A binder for a flavin reductase family protein: seventeen problems with solutions

The target is a flavin reductase family protein from Candidatus Bathyarchaeota archaeon; the sequence shown may be one domain of it.

Target sequence: MKKIEVPTFRFLEETIKRMDQPGLLLVSGTSKQANVMTIGWGLPGILWGRPFFIVAVRPSRYTYQFIEETGDFTVNVPRRGMEEIVSYCGTVSGRDHNKFKEKGLTLLPSGHVKSPMIEECIIHYECKVAYKIKVVKEDLPSAIISSCYPRGDYHTLYFGEIISVHADENLNLEKD

Starting design: RTVEERFEDAFVRLFPAVERAAKSGSPELRALAKEYRELLVTKVGRMAFHGMLDEASEEEAIAEMEESRRRLEALARRQ

A model of the two together, with the target as the first chain:
């Protein structure tokens, strides 16, 4: 499908909806070596007068080292029918699996970041990391620690400035 | 092995069994595959990427995935 550049928040509502179900695909790396994981937490919005996509990544996830190395990432909104692929990418580690090959995912070069996009997805956010912070245990309610951090491994929040957004030409959100 | 490693292993073993059963000519296998696909796509997938797990919930999911795989394989042998 041909990709066209769109206004930064043209698809904000749909992006948030699909992040909750079935999740979004986070990619970092280069065209030669990239990794993908599923994210269900993220905050697109405005910070420092610029558009951002804040994403949460545990240090234990394989993708963490890719973001640390490249300083960028893409967020890819899955097409309807990709739910099994999204579940797989969120459960299986890329340390032992080439998830792109296993699930037939095609890497497209990004225009402004090192990290590639996933062609099969419908909306793509190209993001450069401007800031990061680790979630601090002492600042969290005990209920959140118990439900989200029973073994520690507190998320790093990566503040990705949105440099560019692409979407499928003639996108039909009800069918795609 | 850690709970996380056992969770991934159970998922990796169940996933292809569900895929095979979903393509079966057997209506019983396809019906069971539909049930376990729901387990993989919604319950287990969401536990993994939403980070809303405690160890008891992870152990329960592992046991459920392992039982699901055993049931699929047993039914497939009867076909």
């Amino acid at each position: 499908m041909k990709k066209i550049e769109v206004p930064t928040f043209r698809f904000l509502e749909e992006t948030i909806k699909r992040m909750d179900q079935p999740g979004l695909l986070l990619v970092s790396g280069t065209s030669k070596q990239a990794n993908v994981m599923t994210i269900g937490w993220g905050l697109p919005g405005i910070l420092w007068g610029r558009p951002f996509f804040i994403v949460a990544v545990r240090p234990s996830r394989y993708t963490y080292q890719f973001i640390e190395e490249t300083g960028d990432f893409t967020v890819n909104v899955p097409r309807r029918g990709m739910e099994e692929i999204v579940s797989y990418c969120g459960t299986v580690s890329g340390r032992d699996h080439n998830k792109f090959k296993e699930k037939g995912l095609t890497l497209l070069p990004s225009g402004h970041v090192k990290s590639p996009m996933i062609e099969e997805c419908i909306i793509h956010y190209e993001c450069k990391v401007a800031y990061k912070i680790k979630v601090v245990k002492e600042d969290l309610p005990s209920a959140i620690i118990s439900s989200c951090y029973p073994r520690g491994d507190y998320h790093t929040l990566y503040f990705g400035e949105i440099i560019s957004v692409h979407a499928d030409e003639n996108l039909n959100l009800e069918k795609d | 092995r850690t709970v996380e490693e056992r969770f991934e292993d159970a998922f990796v073993r169940l996933f292809p069994a569900v895929e095979r059963a979903a393509k079966s000519g057997s209506p019983e296998l396809r019906a069971l595959a539909k049930e376990y696909r729901e387990l993989l796509v919604t319950k287990v997938g969401r536990m993994a990427f939403h980070g809303m797990l405690d160890e008891a919930s992870e152990e329960e999911a592992i046991a459920e995935m392992e039982e699901s795989r055993r049931r699929l394989e047993a039914l497939a042998r009867r076909q």

No laboratory assay stands behind this document: a structure prediction model supplies both the structures and the binding outcomes.

Problem 1: The first candidate changes the starting design by F11W in helix 1 and G51Y in a loop. Do larger aromatic side chains help at these two places?

Solution: The pair is predicted to be strongly damaging, so the starting design remains the best design so far. There, the binder's F11 packs against the target's Y88, T91 and V92, while G51 only grazes W41, R58, S147 and C148. The model finds no reliable placement for the candidate. Extra bulk may be hard to fit, but the two substitutions are not separated.

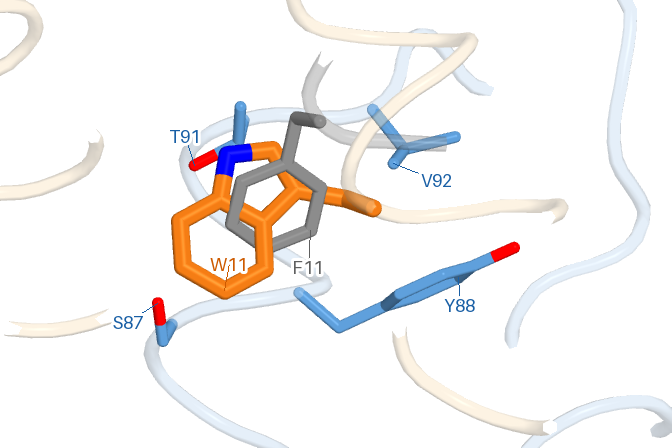
F11W beside the target's S87, Y88, T91 and V92 (blue), with the old side chain gray and the new one orange, laid onto the earlier design's pose. Dashes in these pictures mark polar contacts in a single prediction; the text follows the consensus of the predictions, so the two can differ.

Problem 2: What if the best design so far takes E8D in helix 1, R46Y in helix 2, L53I in a loop and E58A in helix 3?

Solution: Computed binding goes down sharply, and the candidate is dropped. Before the change, the binder's R46 forms a salt bridge with the target's D20, E58 forms one with R151, E8 hydrogen-bonds to the backbone of S93, and L53 lightly touches S147 and P150. No dependable pose replaces these contacts. Tyrosine and alanine carry no charge to keep the two salt bridges, a likely part of the loss.

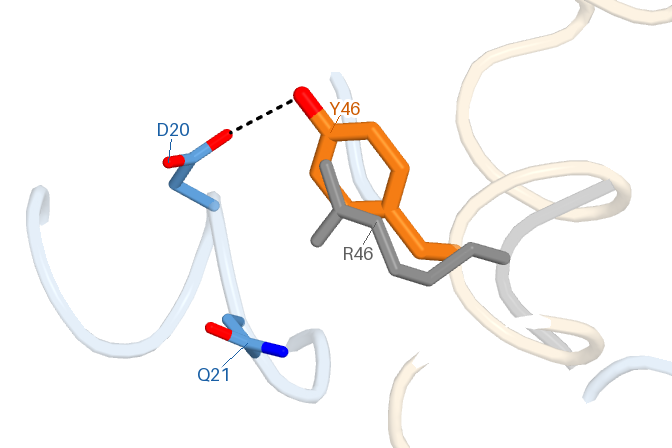
R46Y beside the target's D20 and Q21.

Problem 3: Can arginine replace two quite different residues, through E8R in helix 1 and F49R in helix 2?

Solution: This candidate is predicted to be tolerated, with binding about level, so the best design so far stays as it is. R8 loses E8's hydrogen bond to the backbone of the target's S93 and only brushes T91 and S93. At 49, phenylalanine packs on P22, G23, T38 and G40; arginine still packs on P22 and G40, adds I39, and hydrogen-bonds to Q21 and the backbones of D20 and P22. These polar contacts probably offset some of the lost ones.

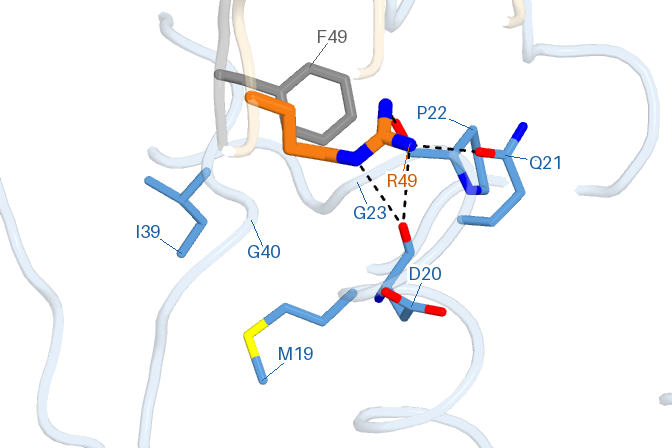
F49R beside the target's M19, D20, Q21, P22, G23, I39 and G40.

Problem 4: How does the best design so far respond to F7H and E8D in helix 1, together with F49N in helix 2?

Solution: The trio is predicted to be strongly damaging and is not kept. Originally, the binder's F7 packs on the target's T91, E8 contacts V92 and S93, and F49 covers P22, G23, T38 and G40. The model gives no trustworthy arrangement for the new side chains. Asparagine is shorter and more polar than phenylalanine, so it probably covers less of this surface, though the fault could lie with any of the three.

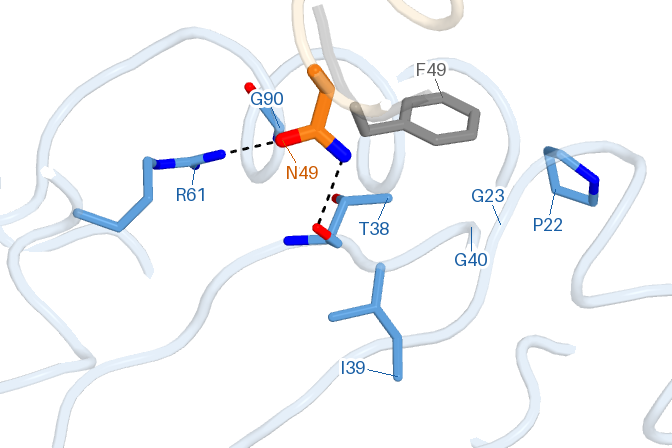
F49N beside the target's P22, G23, T38, I39, G40, R61 and G90.

Problem 5: Is there anything to gain from V41I in helix 2 and G51Q in the following loop?

Solution: Predicted binding barely moves: the substitutions are tolerated, but the best design so far is retained. I41 packs on the target's E83 and E84 just as V41 does. Q51 goes further than glycine, packing on W41 and R58 and hydrogen-bonding to R58 through both side chain and backbone. The added contacts bring no predicted gain, and the contacts alone don't say why.

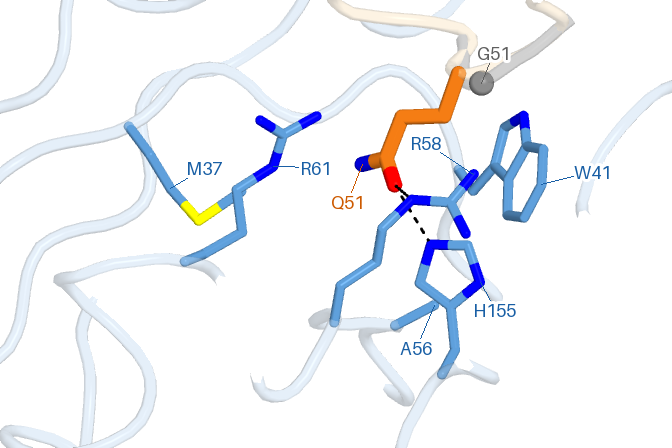
G51Q beside the target's M37, W41, A56, R58, R61 and H155.

Problem 6: What follows from F7Y and F15L in helix 1, plus A48E in helix 2?

Solution: Computed binding falls steeply, and the candidate is set aside. In the best design so far, F7 and A48 both pack on the target's T91, while F15 packs on E84, Y88 and K103. None of the new contacts can be read with confidence. Glutamate is much larger than alanine and charged, so it may crowd the space near T91, but the blame cannot be assigned to it alone.

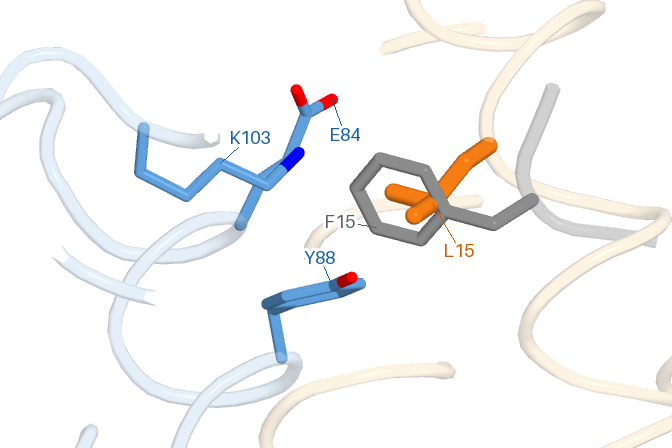
F15L beside the target's E84, Y88 and K103.

Problem 7: Does the best design so far accept F7H and F15Y in helix 1, L53G in a loop and E58D in helix 3?

Solution: No; the set is predicted to be strongly damaging, and nothing is carried forward. The existing residues pack on the target's T91 (F7) and on E84, Y88 and K103 (F15), touch S147 and P150 lightly (L53), and pair with R151 (E58). The new interface is unresolved. Aspartate keeps the charge of E58 but is shorter, so it may reach R151 less well; the other three changes are equally open to suspicion.

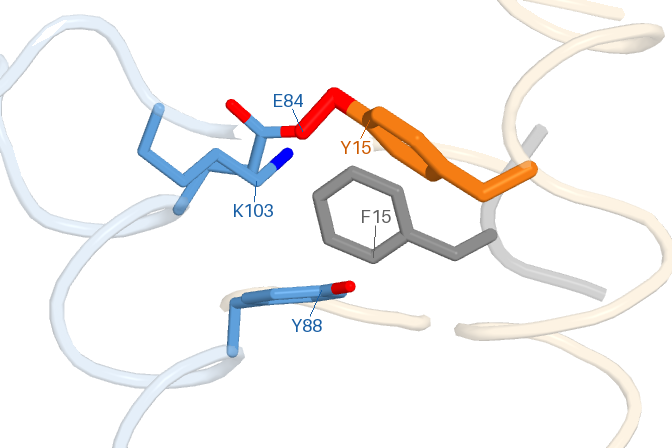
F15Y beside the target's E84, Y88 and K103.

Problem 8: Suppose F49M is made in helix 2 and A74E in helix 3. Where does binding go?

Solution: Computed binding goes up, and this candidate becomes the best design so far. M49 keeps F49's packing on the target's P22, G23, T38 and G40 and adds I39. Residue 74 has no steady target contact before or after. Elsewhere, R37 gains a salt bridge with E83. Methionine's flexible, nonpolar side chain plausibly suits this patch, although A74E is not ruled out as a contributor.

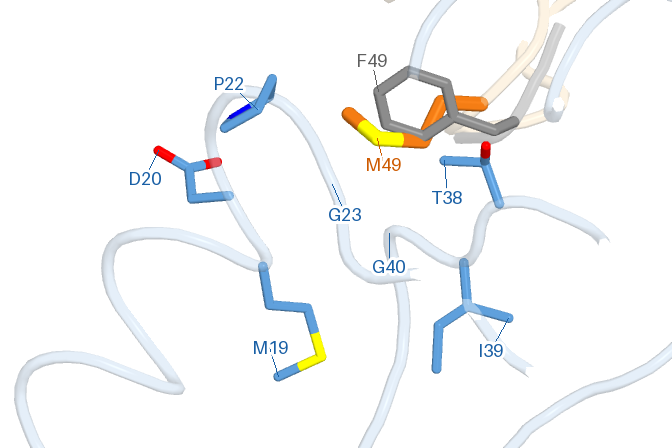
F49M beside the target's M19, D20, P22, G23, T38, I39 and G40.

Problem 9: With M49 and E74 now in place, what do E19Q in helix 1, L40K in helix 2 and E58F in helix 3 do?

Solution: They are predicted to be strongly damaging together, and the best design so far is unchanged. E19's salt bridge with the target's K103 shrinks to a light touch, L40's backbone hydrogen bond to S87 disappears, and F58 packs on R151 without the salt bridge E58 makes. R37 also loses its salt bridge with E83. The loss of charge pairing is a reasonable suspect.

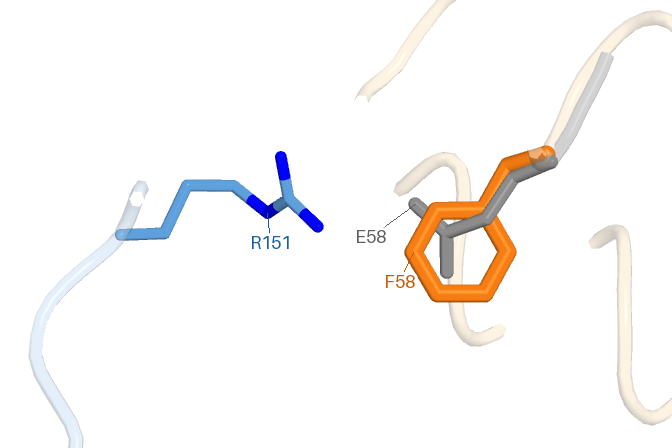
E58F beside the target's R151.

Problem 10: Four substitutions arrive at once: E4R, V12L and F15M in helix 1, and V41I in helix 2. Is that too many?

Solution: The set is predicted to be advantageous and is carried forward as the best design so far. E4 gives up its salt bridge with the target's R151, and R4 sits near the like-charged R61. L12 packs on H97 as well as V92, M15 keeps E84 and Y88 but not K103, and I41 still packs on E83 and E84. The larger L12 may help through its wider contact, but no single change can be credited.

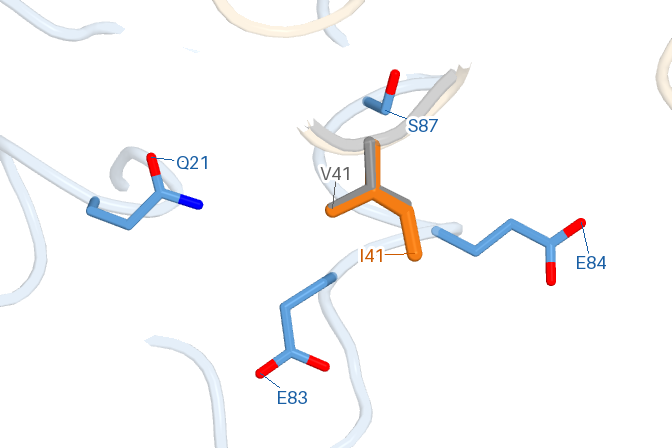
V41I beside the target's Q21, E83, E84 and S87.

Problem 11: How do four conservative changes fare: F11Y in helix 1, R46K and A48S in helix 2, and M52L in a loop?

Solution: They are predicted to be tolerated, leaving binding about where it was and the best design so far in place. Y11 keeps packing on the target's Y88, T91 and V92 and adds hydrogen bonds to S87 and the backbone of Y88. S48 gains one to T91, and L52 packs on W41 and C148. K46, however, only skims D20 and Q21, where R46 bonds to both. Gains and losses may roughly cancel.

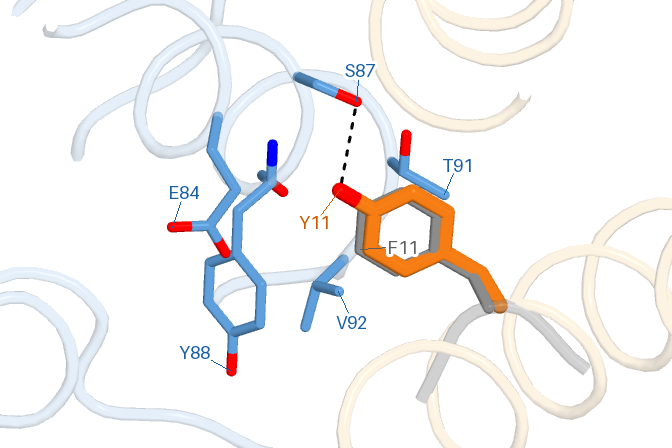
F11Y beside the target's E84, S87, Y88, T91 and V92.

Problem 12: What becomes of the best design so far with R30A, E38R and T42Y, all in helix 2?

Solution: Computed binding rises, and all three substitutions are carried forward. Neither residue 30 nor residue 38 has a steady target contact before or after. T42 has none either, but Y42 packs on the target's Q21. The larger aromatic side chain offers a plausible reason for the gain, though the other two may matter in ways the contacts don't reveal.

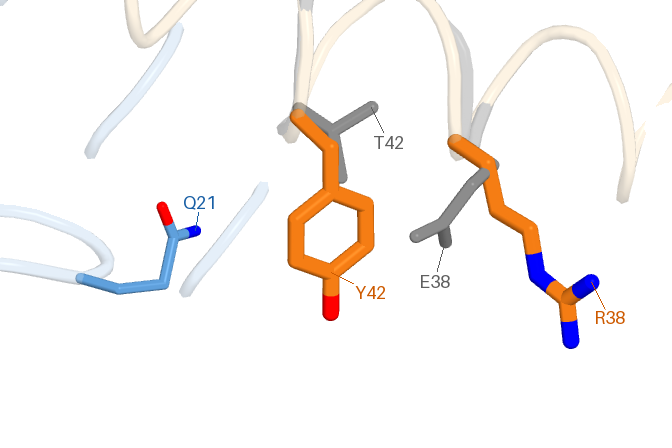
T42Y and E38R, with the target's Q21.

Problem 13: Can G45Q in helix 2 and M52E in a loop add useful polar contacts?

Solution: The contacts appear, yet the pair is predicted to be strongly damaging and is rejected. Q45 hydrogen-bonds to the backbone of the target's P22 and packs on S87; E52 packs on P150 and R151 and forms a salt bridge with R151. Meanwhile I41 loses its packing on E84, and R46 its hydrogen bond to Q21. Replacing tiny glycine with glutamine may disturb the neighboring fit, but these contacts don't settle the matter.

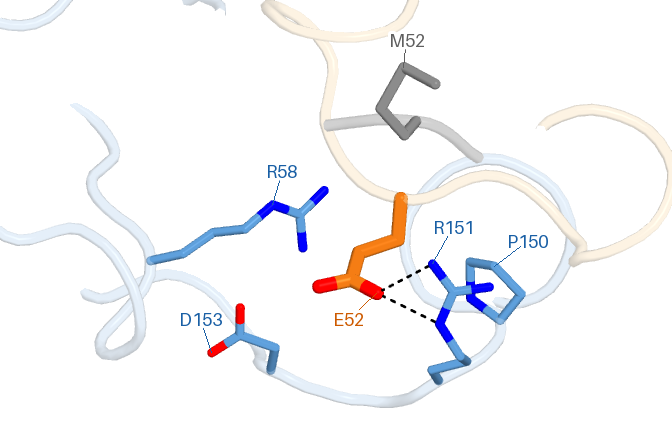
M52E beside the target's R58, P150, R151 and D153.

Problem 14: Does trimming two contact residues, by F11V in helix 1 and M49T in helix 2, cost anything?

Solution: Yes, computed binding drops heavily, and the best design so far stands. V11 merely grazes the target's T91 and V92, whereas F11 packs on those two plus S87 and Y88. T49 packs only on T38, where M49 also covers P22, I39 and G40. H50 gains contacts with D20 and G40, evidently not enough to compensate. Smaller side chains covering less surface would fit this result.

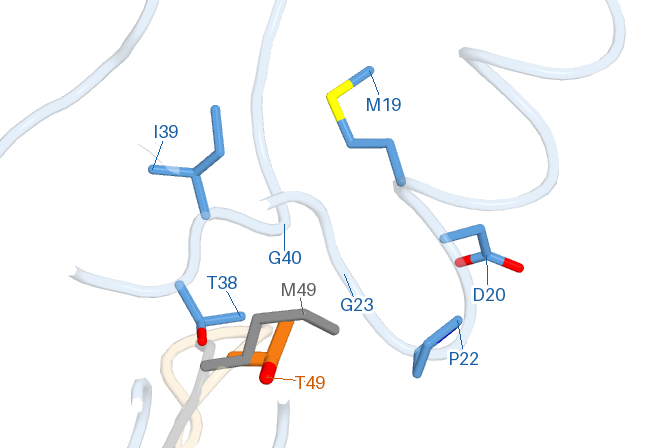
M49T beside the target's M19, D20, P22, G23, T38, I39 and G40.

Problem 15: What if R37Y in helix 2 is paired with L53N in a loop?

Solution: This candidate is predicted to be damaging, plainly though not drastically, and goes no further. Y37 still packs on the target's E84 but cannot keep R37's salt bridge. N53 gives up L53's packing on S147 and C148, while its backbone hydrogen-bonds to R151. Losing a charge pair and a nonpolar contact together is a likely explanation.

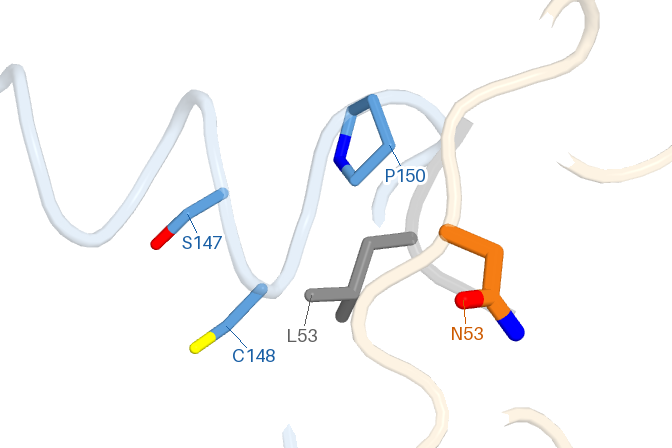
L53N beside the target's S147, C148 and P150.

Problem 16: Will the best design so far take L12F in helix 1, M49Q in helix 2, D54G in a loop and E58V in helix 3?

Solution: It is predicted to lose much of its binding, so the set is discarded. Beforehand, L12 packs on the target's V92 and H97, M49 on P22, T38, I39 and G40, D54 lightly meets R151, and E58 forms a salt bridge with R151. The candidate's own pose is too uncertain to interpret. Uncharged valine cannot maintain that salt bridge, one possible cause among four.

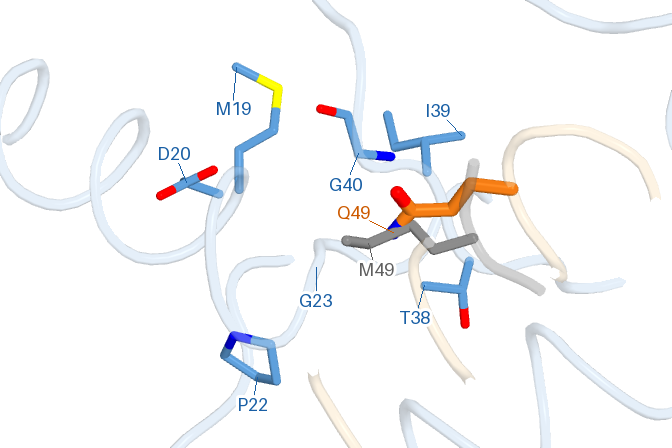
M49Q beside the target's M19, D20, P22, G23, T38, I39 and G40.

Problem 17: Can P16D in helix 1 and M47Q in helix 2 matter when neither residue steadily touches the target?

Solution: Apparently so: the pair is predicted to be advantageous and becomes the best design so far. Both positions remain without steady target contact. Elsewhere, the backbones of A48 and M49 gain hydrogen bonds to the target's R61, and D54 packs on P150, while E19 loses its salt bridge with K103. Proline fits poorly inside most helices, so its removal may steady helix 1, but the contacts cannot confirm this.

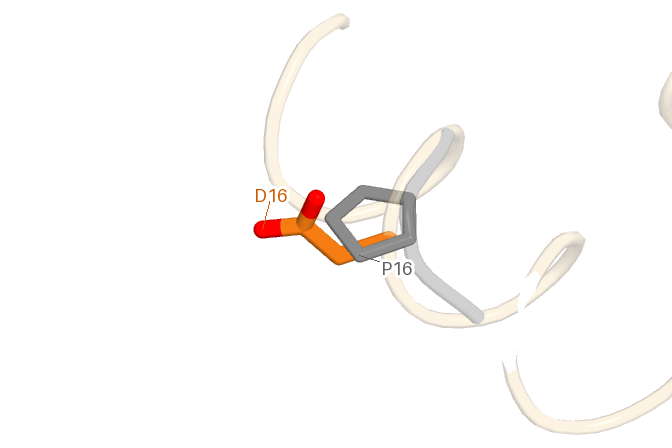
P16D, with no target residue close enough to be drawn.

The overall best is this last candidate, predicted to bind far better than the starting design. It combines F49M, A74E, E4R, V12L, F15M, V41I, R30A, E38R, T42Y, P16D and M47Q.

Final design: RTVRERFEDAFLRLMDAVERAAKSGSPELAALAKEYRRLLIYKVGRQAMHGMLDEASEEEAIAEMEESRRRLEELARRQ

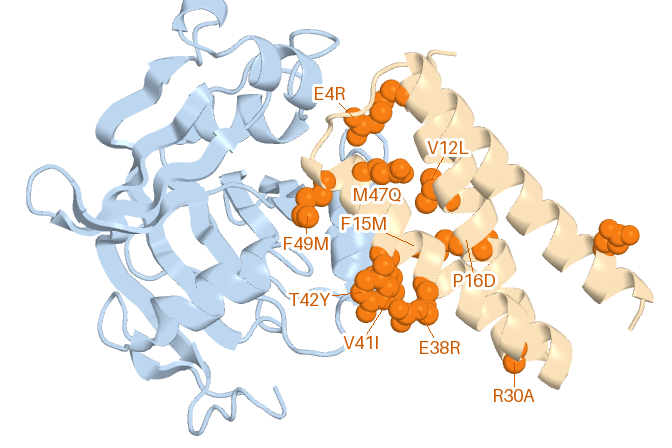
The whole final complex, with the target pale blue, the binder pale orange and the side chains that differ from the start shown as orange spheres.

What does this target want from a binder? The predictions favor a nonpolar face on helix 1: F7 near the target's T91, F11 across S87, Y88, T91 and V92, L12 on V92, and M15 on E84 and Y88. At 11, tyrosine is tolerated, while sets with tryptophan or valine do badly. On helix 2, M49 suits T38, I39 and G40; arginine is tolerated there, but sets with asparagine, threonine or glutamine fail. I41 and Y42 add packing on E83, E84 and Q21.

Charge matters at the edges. The predictions favor a positive residue at 46 facing D20, arginine at 37 facing E84, and glutamate at 58 facing R151; every set that replaces E58 does much worse, though never with that change alone. Keep L53 nonpolar, and be wary of bulk at 45 and of glutamate at 48 or 52. Most of these warnings come from combined substitutions, so they are best treated as leads to test one at a time.